Engineer: What surface does this minibinder cover on its target, the DUF4351 domain-containing protein from Streptomyces?

The target sequence is: MAVVGSYFPGRGTLVEETFLKGKAEGEVHSRVQGVLRVLEKRGITTPPETRARITDCTDLGTLDRWFDRAFTVSTTDELFAVEESDR

The starting binder is: SALERRIAALQSKIAILQDIIADMQEELEEARQAYEENGEPEKRFQRIKAIKEGEIKNDKEALARAQKQLAEALAQL

Here is the predicted structure of the unmutated complex.
Amino acid sequence: MAVVGSYFPGRGTLVEETFLKGKAEGEVHSRVQGVLRVLEKRGITTPPETRARITDCTDLGTLDRWFDRAFTVSTTDELFAVEESDR
Amino acid sequence: SALERRIAALQSKIAILQDIIADMQEELEEARQAYEENGEPEKRFQRIKAIKEGEIKNDKEALARAQKQLAEALAQL
Repeated sequence: MAVVGSYFPGRGTLVEETFLKGKAEGEVHSRVQGVLRVLEKRGITTPPETRARITDCTDLGTLDRWFDRAFTVSTTDELFAVEESDR
Repeated sequence: SALERRIAALQSKIAILQDIIADMQEELEEARQAYEENGEPEKRFQRIKAIKEGEIKNDKEALARAQKQLAEALAQL
């Protein structure tokens, strides 16, 4: 299969933006799966509303924070706890 | 002790990450075999491969950090 190069000769605003959005959305989806995999392996109850909150999140920083917390929390409420570290 | 509890937590985190990484590597290999046997488009497989490899890379980085932290904690015993 021929592969189109990474160079996009079009104007770049629409095509480049669409390409970058697709990549960012893939990274978000992957981070969501990472959080969910850890919770599942640990047997942490994930109610449907909680699962939706994780899957609807699009902020990679938040998902990375939830990933780190997922290894130590006892409940998903602790996963979502607000930390004041970034005020 | 607090140090012993931290060591146990790090050991647990490492075990979880190793299991998840192994599962994802197995899923990727199975996906590769299915596409090769079923004639699925290579482009579709390469997209799934890129996603899965990124997830594995992220978890391997987390694993390496946990292993370093465990070694440091063990040195304090």

Analyst: It covers a helical surface that mixes positive charge with hydrophobic side chains. The binder's first helix lies across the target's Arg37, Val38, Lys41, Arg42 and Phe71, and its second helix reaches the target's Ser30. All the structures and binding effects here are computed predictions, with no laboratory measurement behind them.

Engineer: The binder's Lys13, in the first helix, rests on the target's Phe71. Is the K13F mutant predicted to bind more tightly than the starting design?

Analyst: No, predicted binding is far weaker. The mutant has no reliable pose, so its contacts can't tell us why. Two aromatic rings can pack well together, but proximity alone doesn't ensure it.

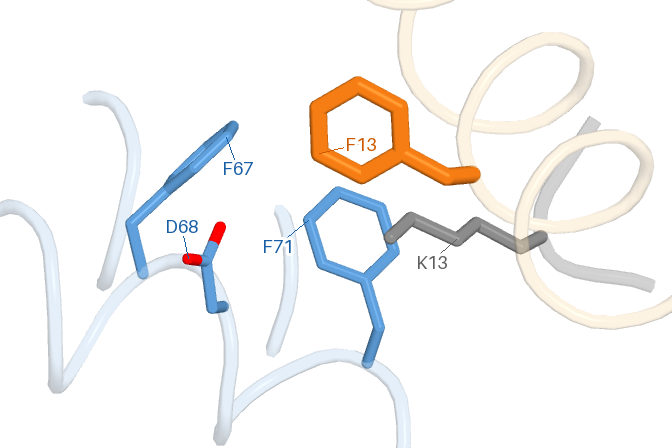
K13F is shown near the target's Phe67, Asp68 and Phe71, with the old side chain gray, the new one orange and target residues blue. Each close-up shows one of several predicted models, with close polar atoms joined by dashes; the discussion ignores those that don't recur across predictions.

Engineer: Does K13Y, with tyrosine replacing that same lysine, hurt binding?

Analyst: Yes, it hurts predicted binding badly. Tyr13 still meets the target's Phe71, but the binder shifts and its Arg47 comes against the target's Phe19. Perhaps the ring doesn't fit the original arrangement.

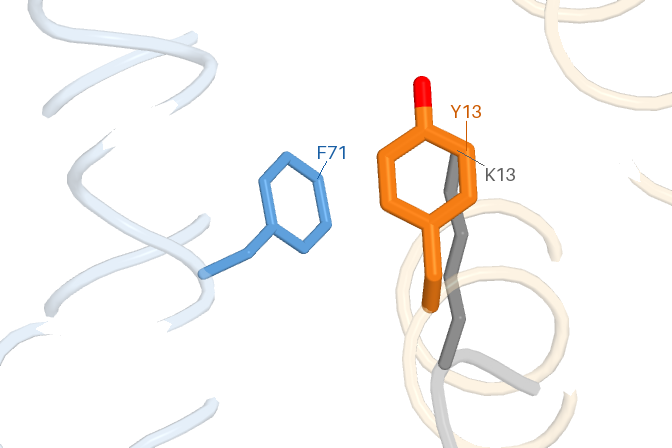
K13Y is shown with the target's Phe71.

Engineer: Where does K13L, hydrophobic but without a ring, land relative to the starting design?

Analyst: Far below it in the predictions, with no dependable pose to interpret. Aromatic bulk is therefore unlikely to be the whole problem, and lysine's flexibility or charge may matter. The starting design remains the current lead.

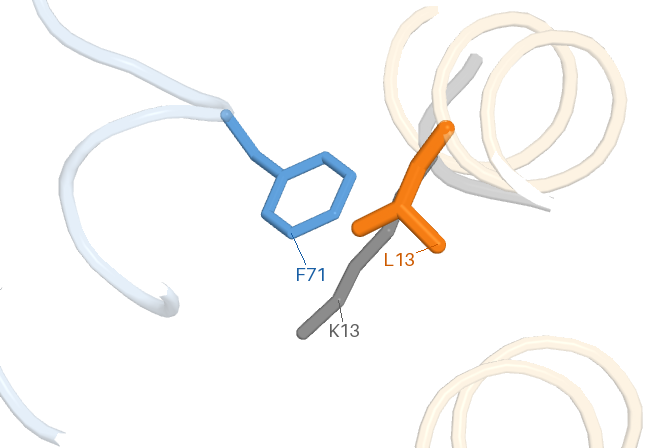
K13L is shown beside the target's Phe71.

Engineer: The binder's Ile20, in the first helix, sits against the target's Arg37, Val38 and Lys41. Does I20A bind more tightly than the current lead?

Analyst: No, predicted binding is essentially unchanged. Ala20 touches Arg37 and Lys41 but no longer reaches Val38. Meanwhile the binder's Glu55 loses its hydrogen bond to the target's Ser30 and gains contact with Gln33. The larger side chain seems dispensable, though the lead keeps it.

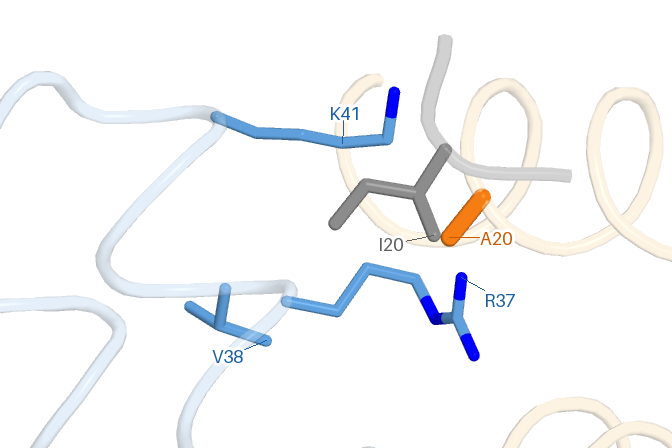
I20A is shown with the target's Arg37, Val38 and Lys41.

Engineer: Glu40 lies in a binder loop and makes no lasting contact with the target. Does E40M hurt binding?

Analyst: No, it is predicted to help, and this mutant becomes the current lead. The pose shifts, yet Met40 makes no lasting contact either, so the contacts don't explain the gain.

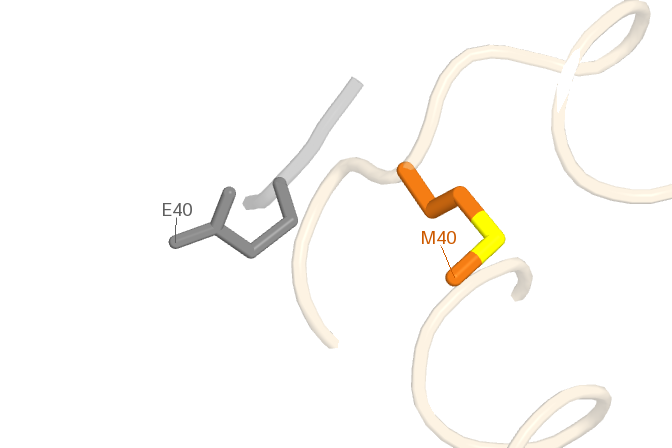
E40M is shown, with no target residue close enough to draw.

Engineer: In this lead, the binder's Asp19 leans on the target's Lys41 from the first helix. Where does D19Y land?

Analyst: Below the lead in predicted binding. Tyr19 finds no consistent partner on the target. Removing a negative charge next to a lysine, along with the contact itself, probably accounts for the loss.

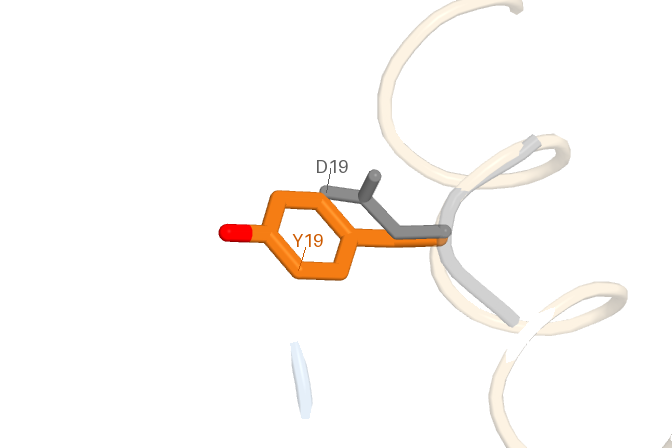
D19Y is shown with the old binder laid onto the new pose and no target residue close enough to draw.

Engineer: Back at the binder's Lys13, which still rests on the target's Phe71, does K13V bind more tightly than the current lead?

Analyst: No, modelled binding is weaker. Val13 keeps the Phe71 contact, but the binder moves. Touching that ring is apparently not enough, and a short, branched valine may be a poor substitute for a long, charged lysine.

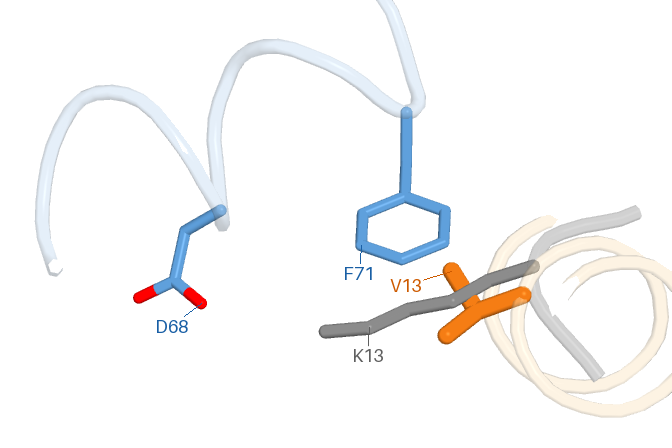
K13V is shown with the target's Asp68 and Phe71.

Engineer: The binder's Met24, in the first helix, lies against the target's Arg37. Does M24L hurt binding?

Analyst: No, it helps in the predictions, and it joins E40M in the current lead. Leu24 stays against Arg37 while the pose adjusts, bringing the binder's Ile51 onto the target's His29 and into a backbone hydrogen bond with Ser30. Leucine's more compact shape may let the second helix settle better.

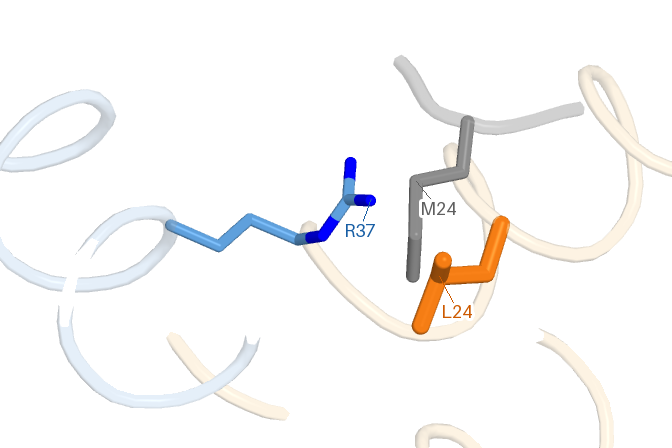
M24L is shown beside the target's Arg37.

Engineer: Where does I51V land, given that it shortens the binder residue now touching His29 and Ser30?

Analyst: On par with the lead, as computed. Val51 preserves both the packing and the backbone hydrogen bond, so isoleucine's extra carbon seems to add little. Ile51 stays.

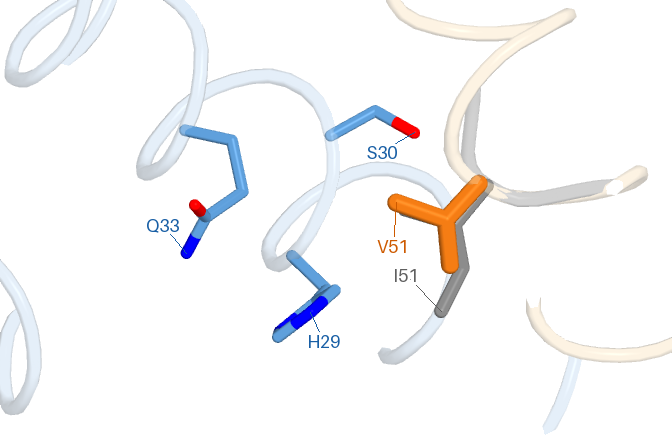
I51V is shown with the target's His29, Ser30 and Gln33.

Engineer: The binder's Glu55, in the second helix, contacts the target's Ser30 and Gln33 and forms a salt bridge with Arg37. Does E55P bind more tightly than the current lead?

Analyst: No, predicted binding is far weaker. Pro55 only grazes Ser30 and Arg37, and the pose changes. The binder's Glu27 loses its own salt bridge to Arg37, and Ile51 loses its hold on His29 and Ser30. Proline removes the charge and cannot donate a backbone hydrogen bond, so a distorted helix may spread the damage.

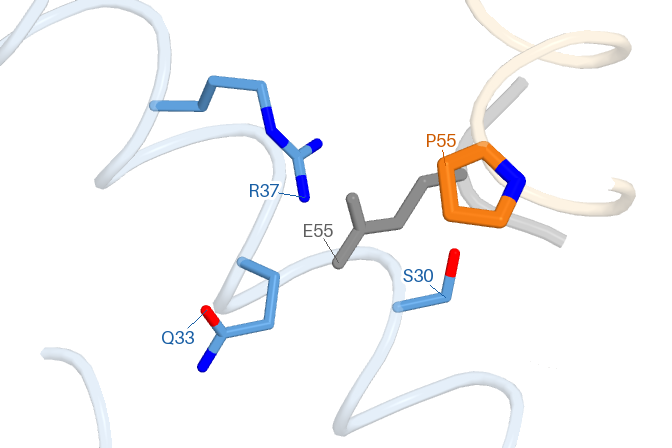
E55P is shown with the target's Ser30, Gln33 and Arg37.

Engineer: Next door, the binder's Gly54 just brushes the target's Ser30. Does G54Q hurt binding?

Analyst: No, computed binding is essentially unchanged. Gln54 makes fuller contact with Ser30, but that may be too modest to repay restraining a flexible side chain. The lead keeps glycine.

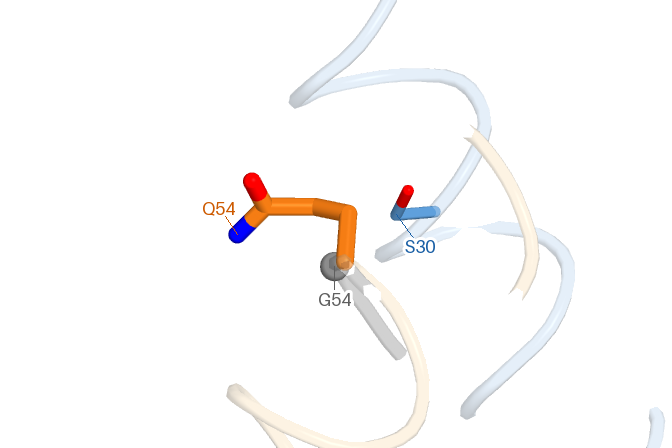
G54Q is shown beside the target's Ser30.

Engineer: Ala2, at the beginning of the binder's first helix, has no regular contact with the target. Where does A2Y land?

Analyst: Level with the lead in the predictions, so it isn't carried forward. Tyr2 doesn't engage the target either, presumably because it lies away from the interface.

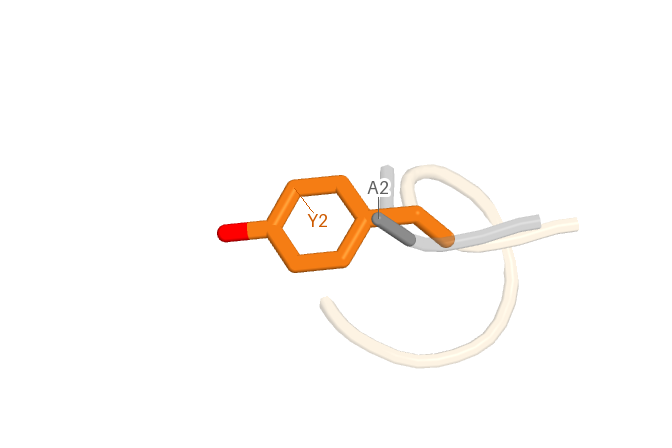
A2Y is shown, with no target residue near enough to draw.

Engineer: The binder's Glu26, also in the first helix, likewise lacks a target partner. Does E26Q bind more tightly than the current lead?

Analyst: No, predicted binding is about the same. Gln26 gains no contact, which suggests that this charge matters little to the interface. Glu26 stays.

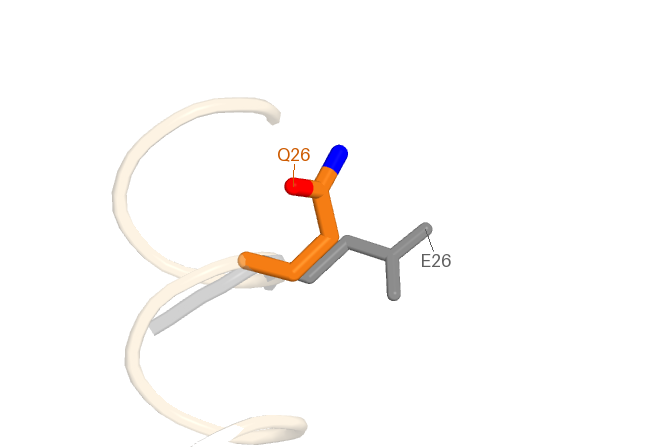
E26Q is shown, with no target residue within drawing range.

Engineer: Arg44, in the binder's second helix, has no persistent target contact. Does R44N hurt binding?

Analyst: No, modelled binding hardly changes. Asn44 also stays unengaged, so the position appears to tolerate a shorter, neutral residue. The lead retains arginine.

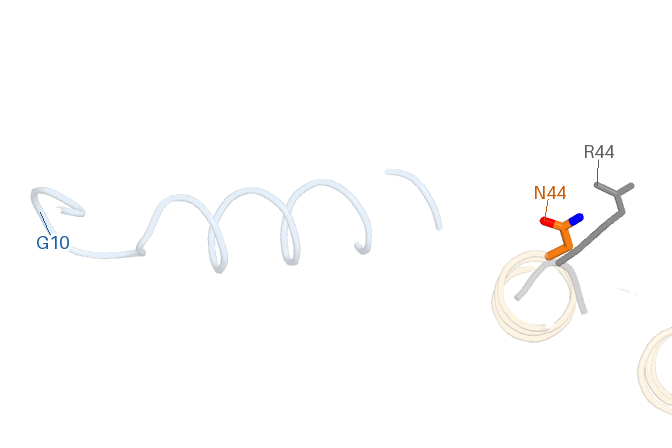
R44N is shown with the target's Gly10.

Engineer: The binder's Leu24 sits against the target's Arg37. Where does L24F land relative to the current lead?

Analyst: Below it in predicted binding. Phe24 still meets Arg37, but the pose shifts, and that arginine gains a salt bridge with the binder's Asp23 while losing the one with Glu55. Methionine, leucine and phenylalanine all touch Arg37, so shape probably decides among them, with the ring disturbing the arginine's link to the second helix.

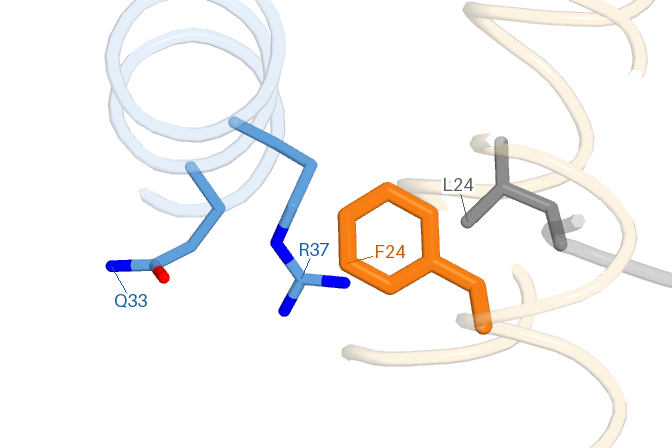
L24F is shown with the target's Gln33 and Arg37.

Engineer: Asn58, in the binder's second helix, makes only glancing contact with the target's Ser30 and Arg31. Does N58F bind more tightly than the current lead?

Analyst: Yes, it is predicted to bind more tightly, and the lead now carries it alongside E40M and M24L. Phe58 presses against Ser30 and Arg31 and reaches the target's Phe67. As the pose adjusts, the binder's Ile16 meets the target's Val38, and its Glu55 hydrogen-bonds to the target's His29. The backbone hydrogen bond to Ser30 passes from the binder's Ile51 to Gly54. The ring plausibly fills space that asparagine leaves open, helping to seat both helices.

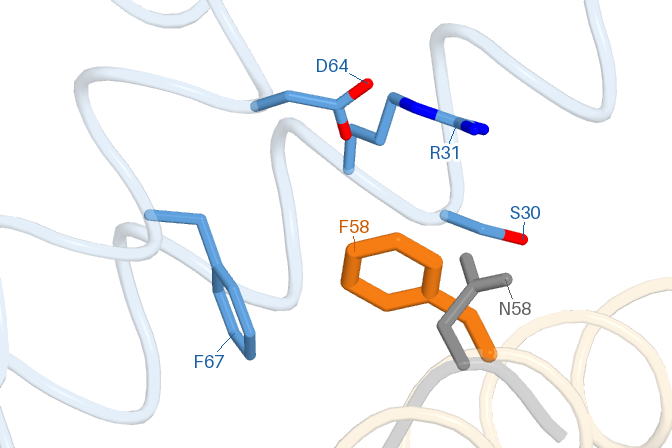
N58F is shown with the target's Ser30, Arg31, Asp64 and Phe67.

Engineer: Does F58Q hurt binding, with a polar side chain replacing the ring that touches Ser30, Arg31 and Phe67?

Analyst: Yes, it hurts predicted binding. Gln58 keeps only the Phe67 contact. The binder's Ile16 leaves Val38, its Glu55 loses the hydrogen bond to His29, and the backbone bond to Ser30 returns to Ile51. This reversal suggests that the ring's broad surface matters more than simply reaching Phe67. Phe58 stays.

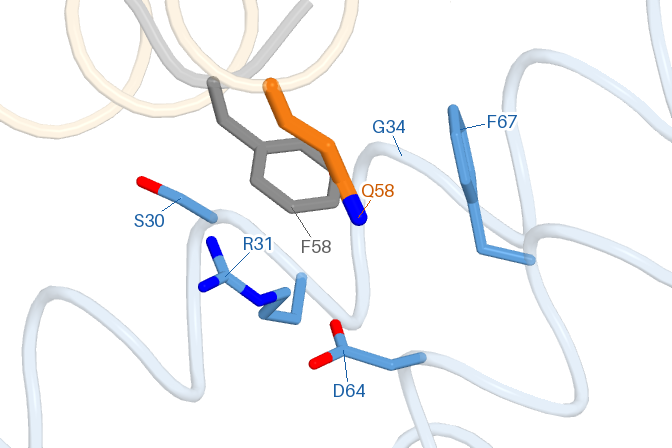
F58Q is shown with the target's Ser30, Arg31, Gly34, Asp64 and Phe67.

Engineer: The neighboring binder residue, Asp59, skims the target's Gly34 and Phe67. Where does D59V land?

Analyst: On par with the lead in the predictions, so it isn't kept. The pose moves, and Val59 has no stable target contact. A hydrophobic side chain probably offers little unless it settles against the target.

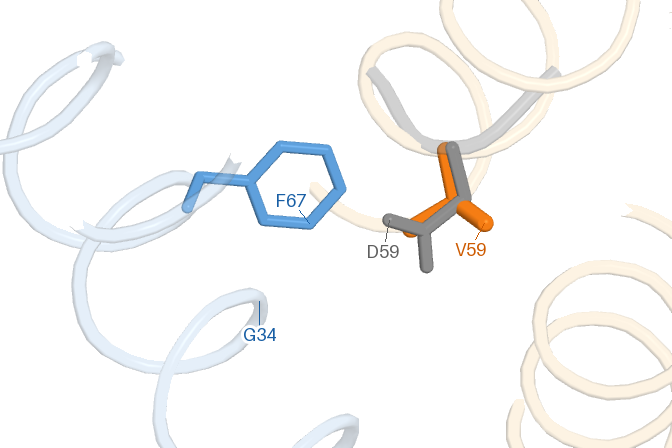
D59V is shown with the target's Gly34 and Phe67.

Engineer: Which design comes out best overall?

Analyst: The one carrying M24L, E40M and N58F. Its predicted binding is far better than the starting design's, and its interface is modelled with confidence.

Its sequence is: SALERRIAALQSKIAILQDIIADLQEELEEARQAYEENGMPEKRFQRIKAIKEGEIKFDKEALARAQKQLAEALAQL

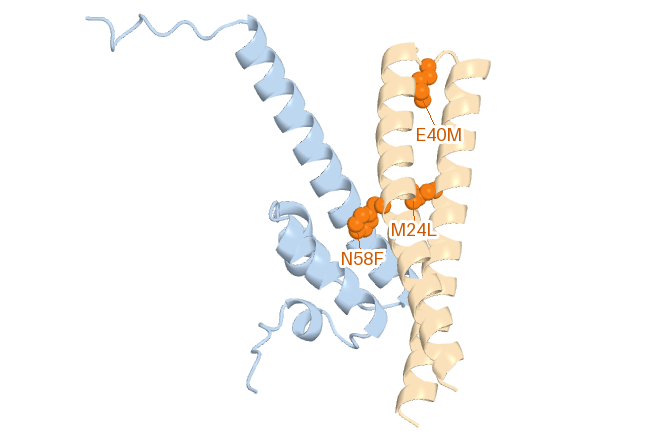
The whole final complex is shown with the target pale blue, the binder pale orange and the side chains that differ from the start as orange spheres.

Engineer: So what does this target want from a binder?

Analyst: The predictions favor well-fitted hydrophobic side chains, with acidic ones facing the target's positive charges. On the binder's first helix, Lys13, Ile16 and Leu17 cover the target's Phe71, and lysine beats every replacement tried at position 13. The binder's Asp19 and Asp23 face the target's Lys41, while its Leu24 and Glu27 meet Arg37. Leucine is preferred at position 24 over methionine or phenylalanine. The roles of Ile16, Leu17, Asp23 and Glu27 rest on modelled contacts alone.

On the second helix, the predictions favor glutamate at position 55, linking the target's His29, Ser30, Gln33 and Arg37, and phenylalanine at position 58, against Ser30, Arg31 and Phe67. They also favor methionine at loop position 40, for unclear reasons. Binder positions 20 and 51 tolerate the smaller residues tried, and the mutations at 2, 26, 44, 54 and 59 make little difference.

The predictions argue against trading the binder's Lys13 for a hydrophobic or aromatic residue, putting a ring at 19 or 24, placing proline at 55, or giving up the ring at 58 for a polar amide.